# A nanobody against a DUF5615 domain-containing protein: notes from a computational design run

The target is a DUF5615 domain-containing protein from Bryobacterales, possibly one domain of a longer chain.

Target sequence: MRIRFQADADLDPDIGRGILRREPAIDWRPAKGFIADATPDPEVLRFAADNGRVLVSGDVSTIPRHFAAFIATRTSPGVILIPSRATVGYVIEKLLLTWLSWIAEDIENQIWWLPG

Starting nanobody, numbered sequentially along the chain: EVQLVESGGGLVQPGGSLRLSCAASGRTISTYDMAWFRQAPGQEREFVAGIDSKGRLLLYADSVRGRFTNSRDNSKNTLYLQMNSLRAEDTAVYYCAAARADDDYFGLYEDDFDYWGQGTLVTVSS

Folding the sequences together gives this model.
């Protein structure tokens, strides 16, 4: 199945807008209206998993440990981690390539790190 | 004190496979987060793959996703990296690294790891 994305609350909204301009077929859910700014990581992970979405997050320091705890008891669609120094254009291109080249089963229960 | 020794490097053609091993001694690795880094000539060490102390967290750099598999066998005190579909860009010295498992975060950067092996060379060339 195609990868479906959930943006974390702190992800630059220009990333989602840019992705959808380039490829409208991508199922991208923004954080605004779905994930409140102060939502704890375990709840963010649960929300993404309940909706069958790969979480896209810049929270490199805390997400990996919470993810490990989460997958001890249930399956996650996966997480893509974005470094703080990555430009919006770089991230858009990497996510487009990911969607084109991989399917949802490939990232299940994994974290993919997108270093610049 | 944890001592780490990598092995399994060598010369391989593009599209080939190698399996790296990292044998640990001095302490069991069961309470340690482990990672592979690599360093090409003239470059800084870069993160390749990480695995937490329990073997649950699998974290990969995007450059190796779908091609490399990180695993650990705590009963043998050993970390493994299965590398498939190798490319010329994968040519590097590969290092095994360890840090005590931390409740707060899993390290992604060289400075996050306390113990290092001496490295094993992987050359991908026709």
């Amino acid at each position: 199945m195609r990868i479906r994305f959930q943006a974390d609350a702190d992800l630059d909204p220009d990333i989602g807008r840019g992705i959808l301009r380039r490829e409208p077929a991508i199922d991208w859910r923004p954080a605004k209206g779905f994930i409140a700014d102060a939502t704890p990581d375990p709840e963010v992970l649960r929300f993404a998993a309940d909706n069958g979405r790969v979480l896209v997050s810049g929270d490199v320091s805390t997400i990996p440990r919470h993810f490990a705890a989460f997958i001890a008891t249930r399956t996650s669609p996966g997480v893509i981690l974005i470094p703080s120094r990555a430009t919006v254009g770089y991230v858009i291109e990497k996510l487009l390539l990911t969607w084109l080249s991989w399917i949802a089963e490939d990232i299940e229960n994994q974290i993919w790190w997108l270093p610049g | 004190e944890v001592q780490l020794v990598e092995s399994g490097g060598g010369l391989v053609q593009p599209g080939g496979s190698l399996r790296l091993s990292c044998a640990a001694s001095g302490r069991t690795i069961s309470t340690y987060d482990m990672a592979w880094f690599r360093q090409a000539p003239g470059q800084e060490r870069e993160f390749v793959a990480g695995i937490d102390s329990k073997g649950r967290l699998l974290l990969y750099a995007d450059s190796v996703r779908g091609r490399f598999t990180n695993s650990r066998d705590n009963s043998k005190n050993t970390l493994y990296l299965q590398m498939n579909s190798l490319r010329a860009e994968d040519t590097a010295v590969y290092y095994c690294a360890a840090a005590r498992a931390d409740d707060d975060y899993f390290g992604l950067y060289e400075d996050d790891f306390d113990y290092w092996g001496q490295g094993t060379l992987v050359t991908v060339s026709s």

No laboratory binding measurement informs these notes: the structures are computed models, and every effect described is a prediction.

## CDR3 over the target's S61, P64 and R65

The first variant carried Y105S. In the starting design, binder Y105 lay against target S61, and its backbone hydrogen-bonded to target R65. The calculation favored the mutation, and Y105S joined the template. S105 kept both contacts, so the contacts alone do not explain the gain; a small polar side chain may simply suit the surface around S61 better than a bulky ring.

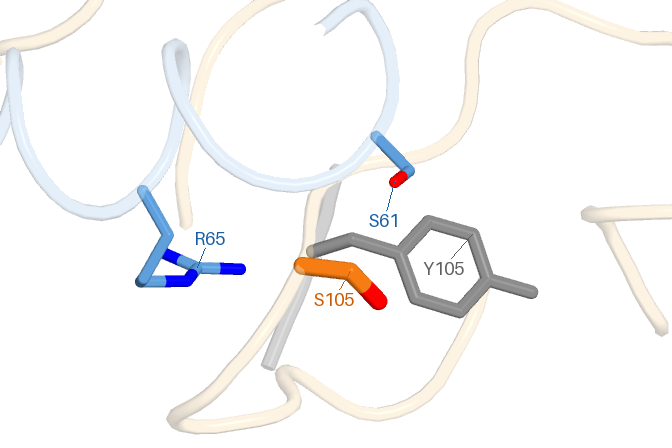
Close-up of Y105S, with the old side chain in gray, the new one in orange and target residues S61 and R65 in blue. Throughout, dashed lines are the polar contacts of just the one model drawn; the description keeps to bonds found in a majority of the models.

Next came A101W/Y109M. Binder A101 had made only slight contact with target R65, while Y109 rested on target W113. The modelled interface deteriorated sharply, and the template stayed as it was. W101 now lay against R65, and M109 still reached W113, so neither contact was lost. Crowding by the large tryptophan is one possible reason, but the two mutations cannot be separated here.

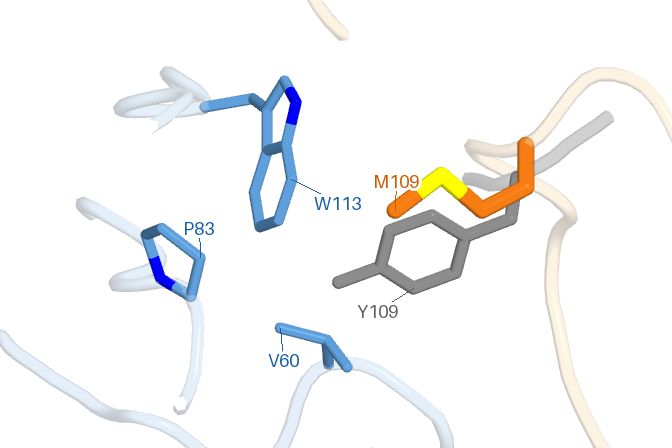
Close-up of Y109M, with target residues V60, P83 and W113.

The following variant tested F106I. Binder F106 shared a backbone-to-backbone hydrogen bond with target S61 and packed against target P64. The mutation was predicted to diminish binding severely and was not kept. I106 could not be placed with confidence, so its contacts are unknown. Isoleucine is greasy but lacks a flat aromatic ring, which may be what the position beside P64 needs.

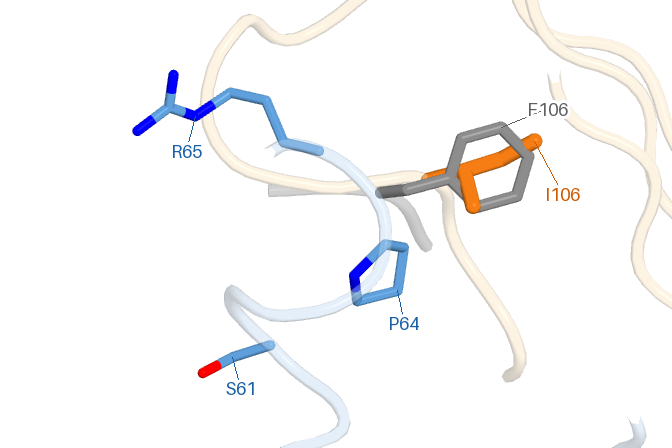
Close-up of F106I, with target residues S61, P64 and R65.

At the same position, F106Y was then tried, again replacing the phenylalanine that bonded to S61 and covered P64. This variant was expected to be a stronger binder, and Y106 entered the template. Both contacts survived. Tyrosine keeps the ring and adds a hydroxyl, which may suit the partly polar surroundings, although no new contact accounts for the gain.

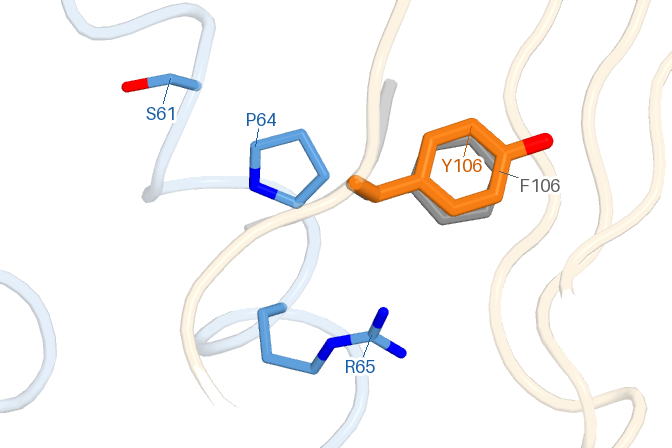
Close-up of F106Y, with target residues S61, P64 and R65.

D102S/Y106V changed two CDR3 residues at once. The backbone of binder D102 hydrogen-bonded to target R65, while Y106 held S61 through its backbone and P64 through its side chain. The calculation strongly disfavored the pair, and the template was unchanged. S102 kept its backbone bond and V106 still touched P64, but the bond between residue 106 and S61 was gone. Losing the aromatic ring probably hurt; the share due to losing the acid at 102 is unresolved.

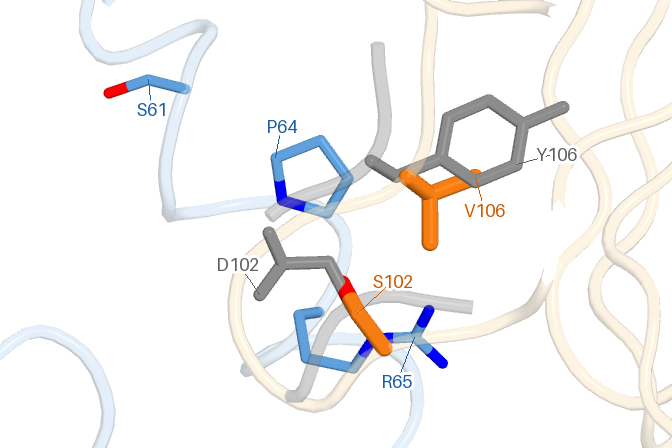
Close-up of Y106V and D102S, with target residues S61, P64 and R65.

S105T revisited the residue that now lay against target S61 and bonded to target R65 through its backbone. Predicted binding was essentially unchanged, so S105 stayed in the template. T105 made the same contacts. Threonine keeps the hydroxyl and adds only a methyl group, a difference the site seems to tolerate.

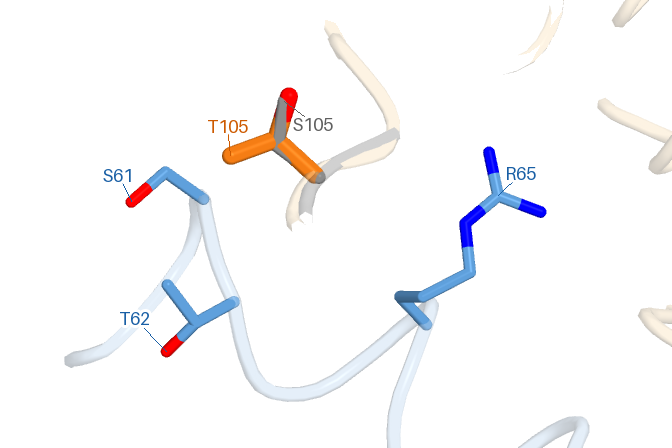
Close-up of S105T, with target residues S61, T62 and R65.

## CDR2 and the CDR3 tip

R56F/Y106D altered both loops. Binder R56 packed against target A72, and Y106 made its usual contacts with S61 and P64. The variant was predicted to be a far weaker binder and was dropped. Neither new side chain could be positioned reliably. Aspartate puts a small charged group where an aromatic ring had covered P64, a likely cause of harm, but the effect of F56 cannot be told apart from it.

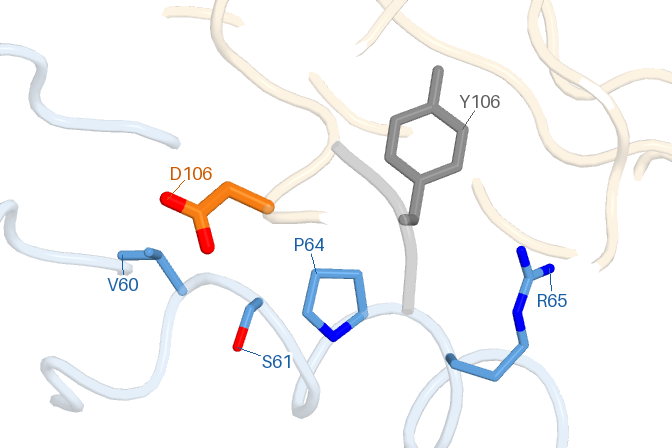
Close-up of Y106D, with the variant laid onto the earlier design's pose and target residues V60, S61, P64 and R65.

D104T came next. Binder D104 sat at the edge of the interface, making marginal contact with target S61, T62 and R65. The modelled interface deteriorated, though less drastically than in the previous variant, and D104 was retained. T104 kept the same marginal contacts. The likely difference is charge: threonine cannot offer the negative group that aspartate holds near the positive R65.

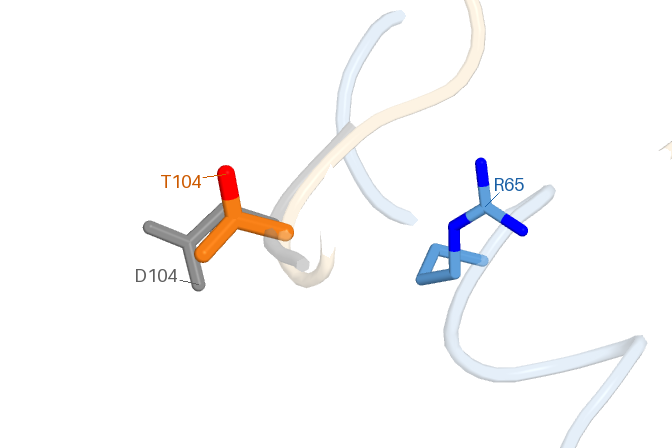
Close-up of D104T, with target residue R65.

L58I made a subtle change in CDR2, where binder L58 formed a backbone-to-backbone hydrogen bond with target I111. Even so, the mutation was predicted to diminish binding greatly, and the template kept its leucine. I58 preserved the bond, but nearby binder Y60 lost its packing on target Q110. Leucine and isoleucine match in size and greasiness, so the difference in branching may have disturbed the neighborhood; the contacts at position 58 do not explain the result.

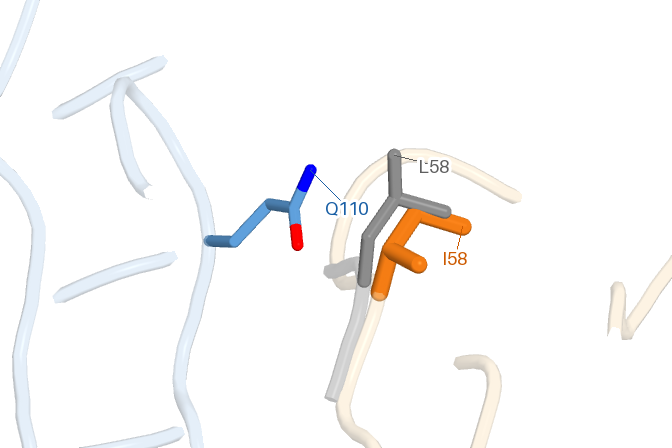
Close-up of L58I, with target residue Q110.

D52N/R56V followed. Binder D52 lightly touched target R65 and A68, and R56 packed against target A72. The calculation disfavored this variant by a wide margin, and neither mutation was adopted. Both new residues lacked a dependable placement. N52 removes a negative charge near R65, and V56 is much shorter than arginine; either change could contribute, and the pair does not show which matters more.

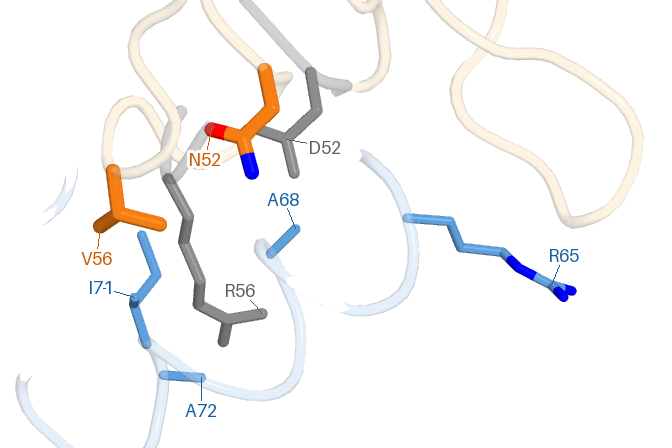
Close-up of R56V and D52N, with target residues R65, A68, I71 and A72.

S53P/D104E paired a CDR2 mutation with one in CDR3. Binder S53 had no lasting contact with the target, and D104 made its marginal contacts with S61, T62 and R65. The modelled interface improved, and both mutations were carried forward. P53 now grazed R65, E104 kept the contacts of its predecessor, and binder L59 lost its packing on target P64. Glutamate preserves the negative charge near R65, while proline may stiffen the loop; how the gain divides between them is unknown.

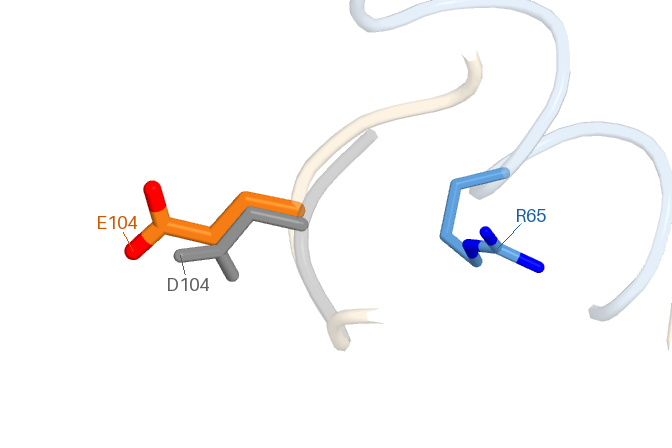
Close-up of D104E, with target residue R65.

## CDR1 and the salt bridge to R65

D33W/R56L touched CDR1 for the first time. Binder D33 formed a salt bridge with target R65, and R56 packed against target I71 and A72. The variant was expected to be a much weaker binder, and the template was left alone. W33 found no stable partner, whereas L56 still covered I71 and A72. Binder L57 gained contact with target F67 and A68, and binder R65 with target T98, but F47 lost W113, D102 lost its bond to R65 and S105 lost S61. The missing salt bridge is a plausible cause, though the variant was a double one.

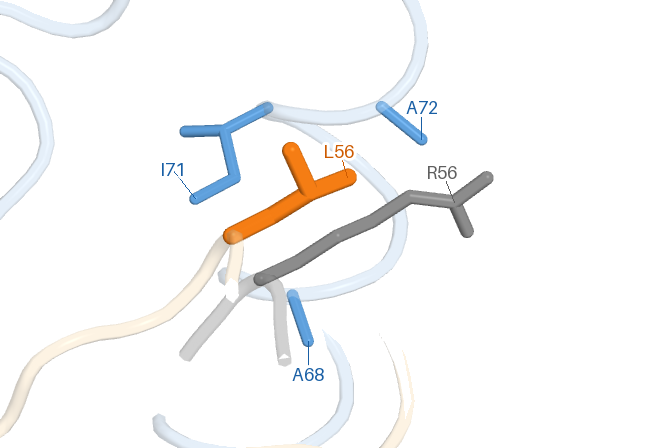
Close-up of R56L, with target residues A68, I71 and A72.

D33G tested position 33 alone, again removing the acid paired with target R65. Predicted binding fell steeply, and D33 remained. G33 had no reliable modelled position. Glycine has no side chain and so cannot form a salt bridge, which probably leaves the charge of R65 poorly answered.

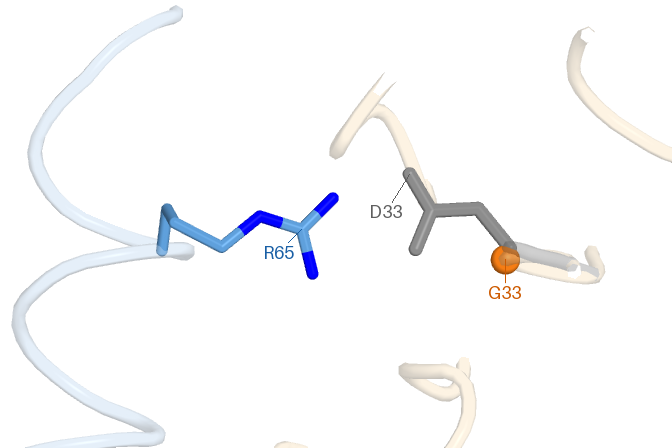
Close-up of D33G, with the variant laid onto the earlier design's pose and target residue R65.

## The 106 ring, the CDR2 strand and their neighbors

Y106N replaced the tyrosine that bonded to target S61 through its backbone and lay against P64. The calculation strongly disfavored it, and Y106 stayed. N106 rested on target V60 and S61 instead, losing both the backbone bond and P64. Binder L57 gained F67 and A68, while F47 lost W113 and S105 lost S61. Asparagine is polar but has no ring, so polarity alone seems unable to replace the aromatic surface.

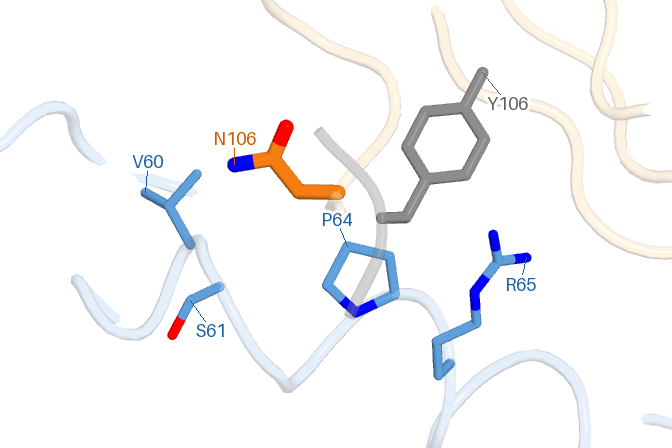
Close-up of Y106N, with target residues V60, S61, P64 and R65.

L59I altered a CDR2 leucine packed against target I111. The variant was predicted to bind less well, a plain but not drastic loss, and was set aside. I59 kept I111 and added P64, and binder L57 gained F67. More contacts thus came with a poorer prediction, which the contacts cannot explain; the shape of the side chain may matter here.

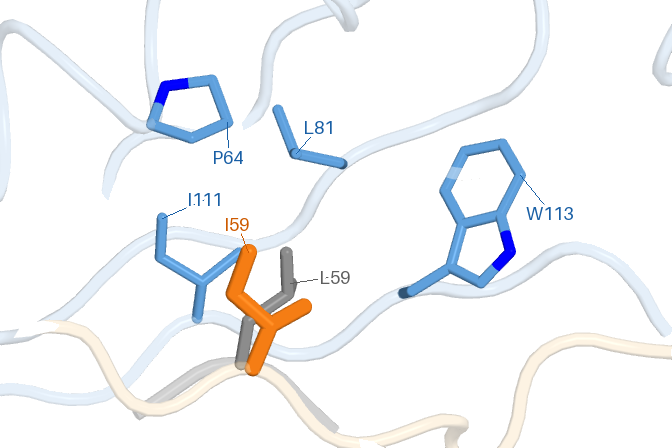
Close-up of L59I, with target residues P64, L81, I111 and W113.

Y109W exchanged one aromatic residue for another where binder Y109 packed on target W113. The calculation saw no meaningful difference, and the template kept tyrosine. W109 held the same contact, suggesting that either ring can cover W113.

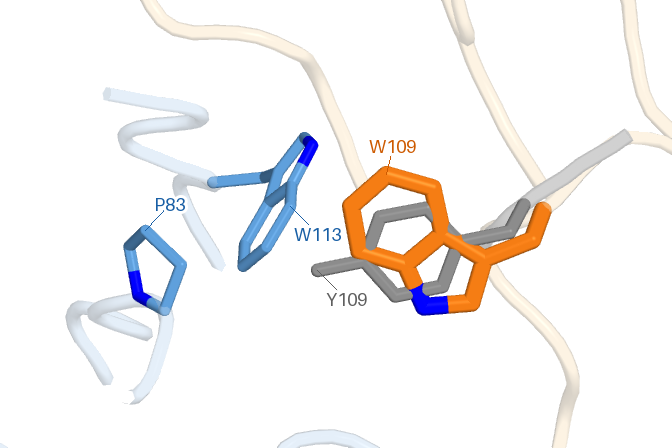
Close-up of Y109W, with target residues P83 and W113.

S105N began from the serine that lay against target S61 and bonded to R65 through its backbone. Predicted binding again hardly moved, and S105 was kept. N105 retained both contacts and added a side-chain hydrogen bond to S61. That extra bond brought no predicted benefit, perhaps because it merely replaced favorable contacts with water.

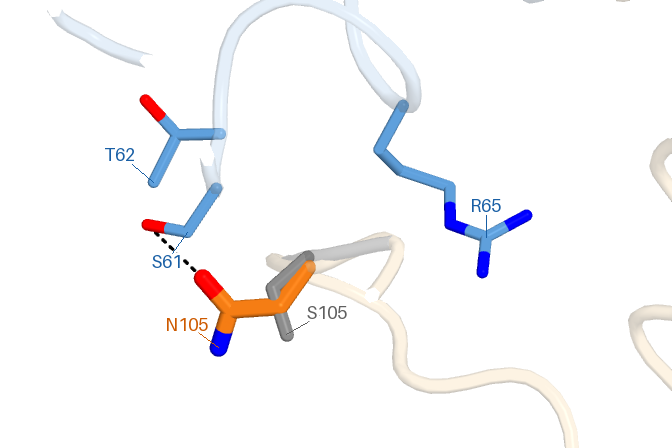
Close-up of S105N, with target residues S61, T62 and R65.

L59N/S105Y changed the leucine on target I111 and the serine beside target S61. The modelled interface deteriorated badly, and the template was not altered. Neither new residue was placed with confidence. Asparagine is a poor match for greasy I111, and Y105 restores the bulk of the starting design, but their contributions cannot be divided.

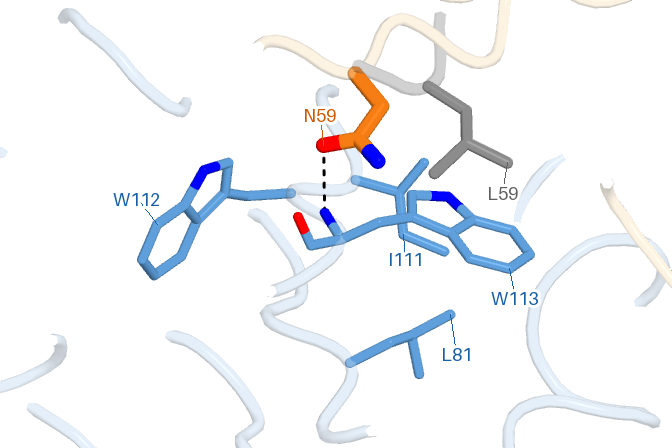
Close-up of L59N, with target residues L81, I111, W112 and W113.

## The resulting design

The best design is therefore the template carrying S53P, D104E, Y105S and F106Y. It is predicted to bind far more strongly than the starting nanobody, with a confidently modelled interface.

Final sequence: EVQLVESGGGLVQPGGSLRLSCAASGRTISTYDMAWFRQAPGQEREFVAGIDPKGRLLLYADSVRGRFTNSRDNSKNTLYLQMNSLRAEDTAVYYCAAARADDESYGLYEDDFDYWGQGTLVTVSS

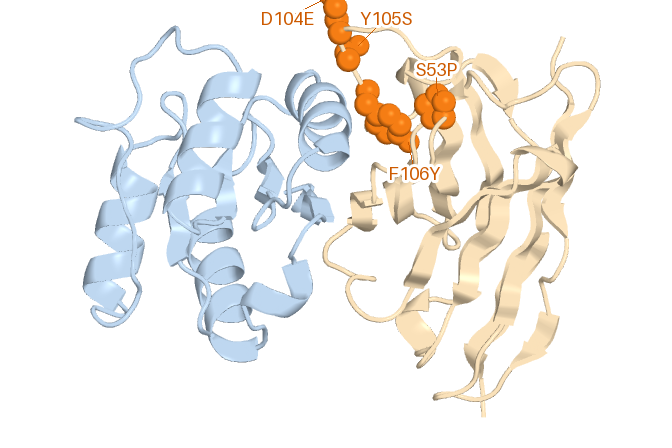
The whole final complex, with the target in pale blue, the binder in pale orange and the side chains that differ from the start as orange spheres.

## What this target wants from a binder

The predictions favor an acid facing the target's R65. D33 supplies it through a salt bridge, and losing it in D33G was costly. A negative charge at 104 also appears useful: threonine was disfavored, while glutamate was accepted alongside S53P.

Position 106 calls for an aromatic ring against P64, with tyrosine favored over phenylalanine. Isoleucine and asparagine each failed alone in the calculation, and valine and aspartate failed in pairs. At 105, serine was favored over tyrosine, and threonine or asparagine did equally well, so a modest polar residue suffices. At 109, tyrosine and tryptophan are interchangeable against W113; methionine remains unresolved, having been tested only with A101W.

In CDR2, the predictions favor leucine at 58 and 59, near I111; even isoleucine was disfavored at both. R56 covers I71 and A72, but its replacements came only in pairs, so the need for arginine is unproven. The framework residues Y60, D62 and R65 add modelled contacts along the target's 110 to 114 strand and at K94, T98 and W102, though none was mutated.

The main things to avoid are removing the acid at 33, losing the ring at 106 and reshaping the leucines at 58 and 59. Counting contacts is not enough: L59I and S105N both gained some without any predicted improvement.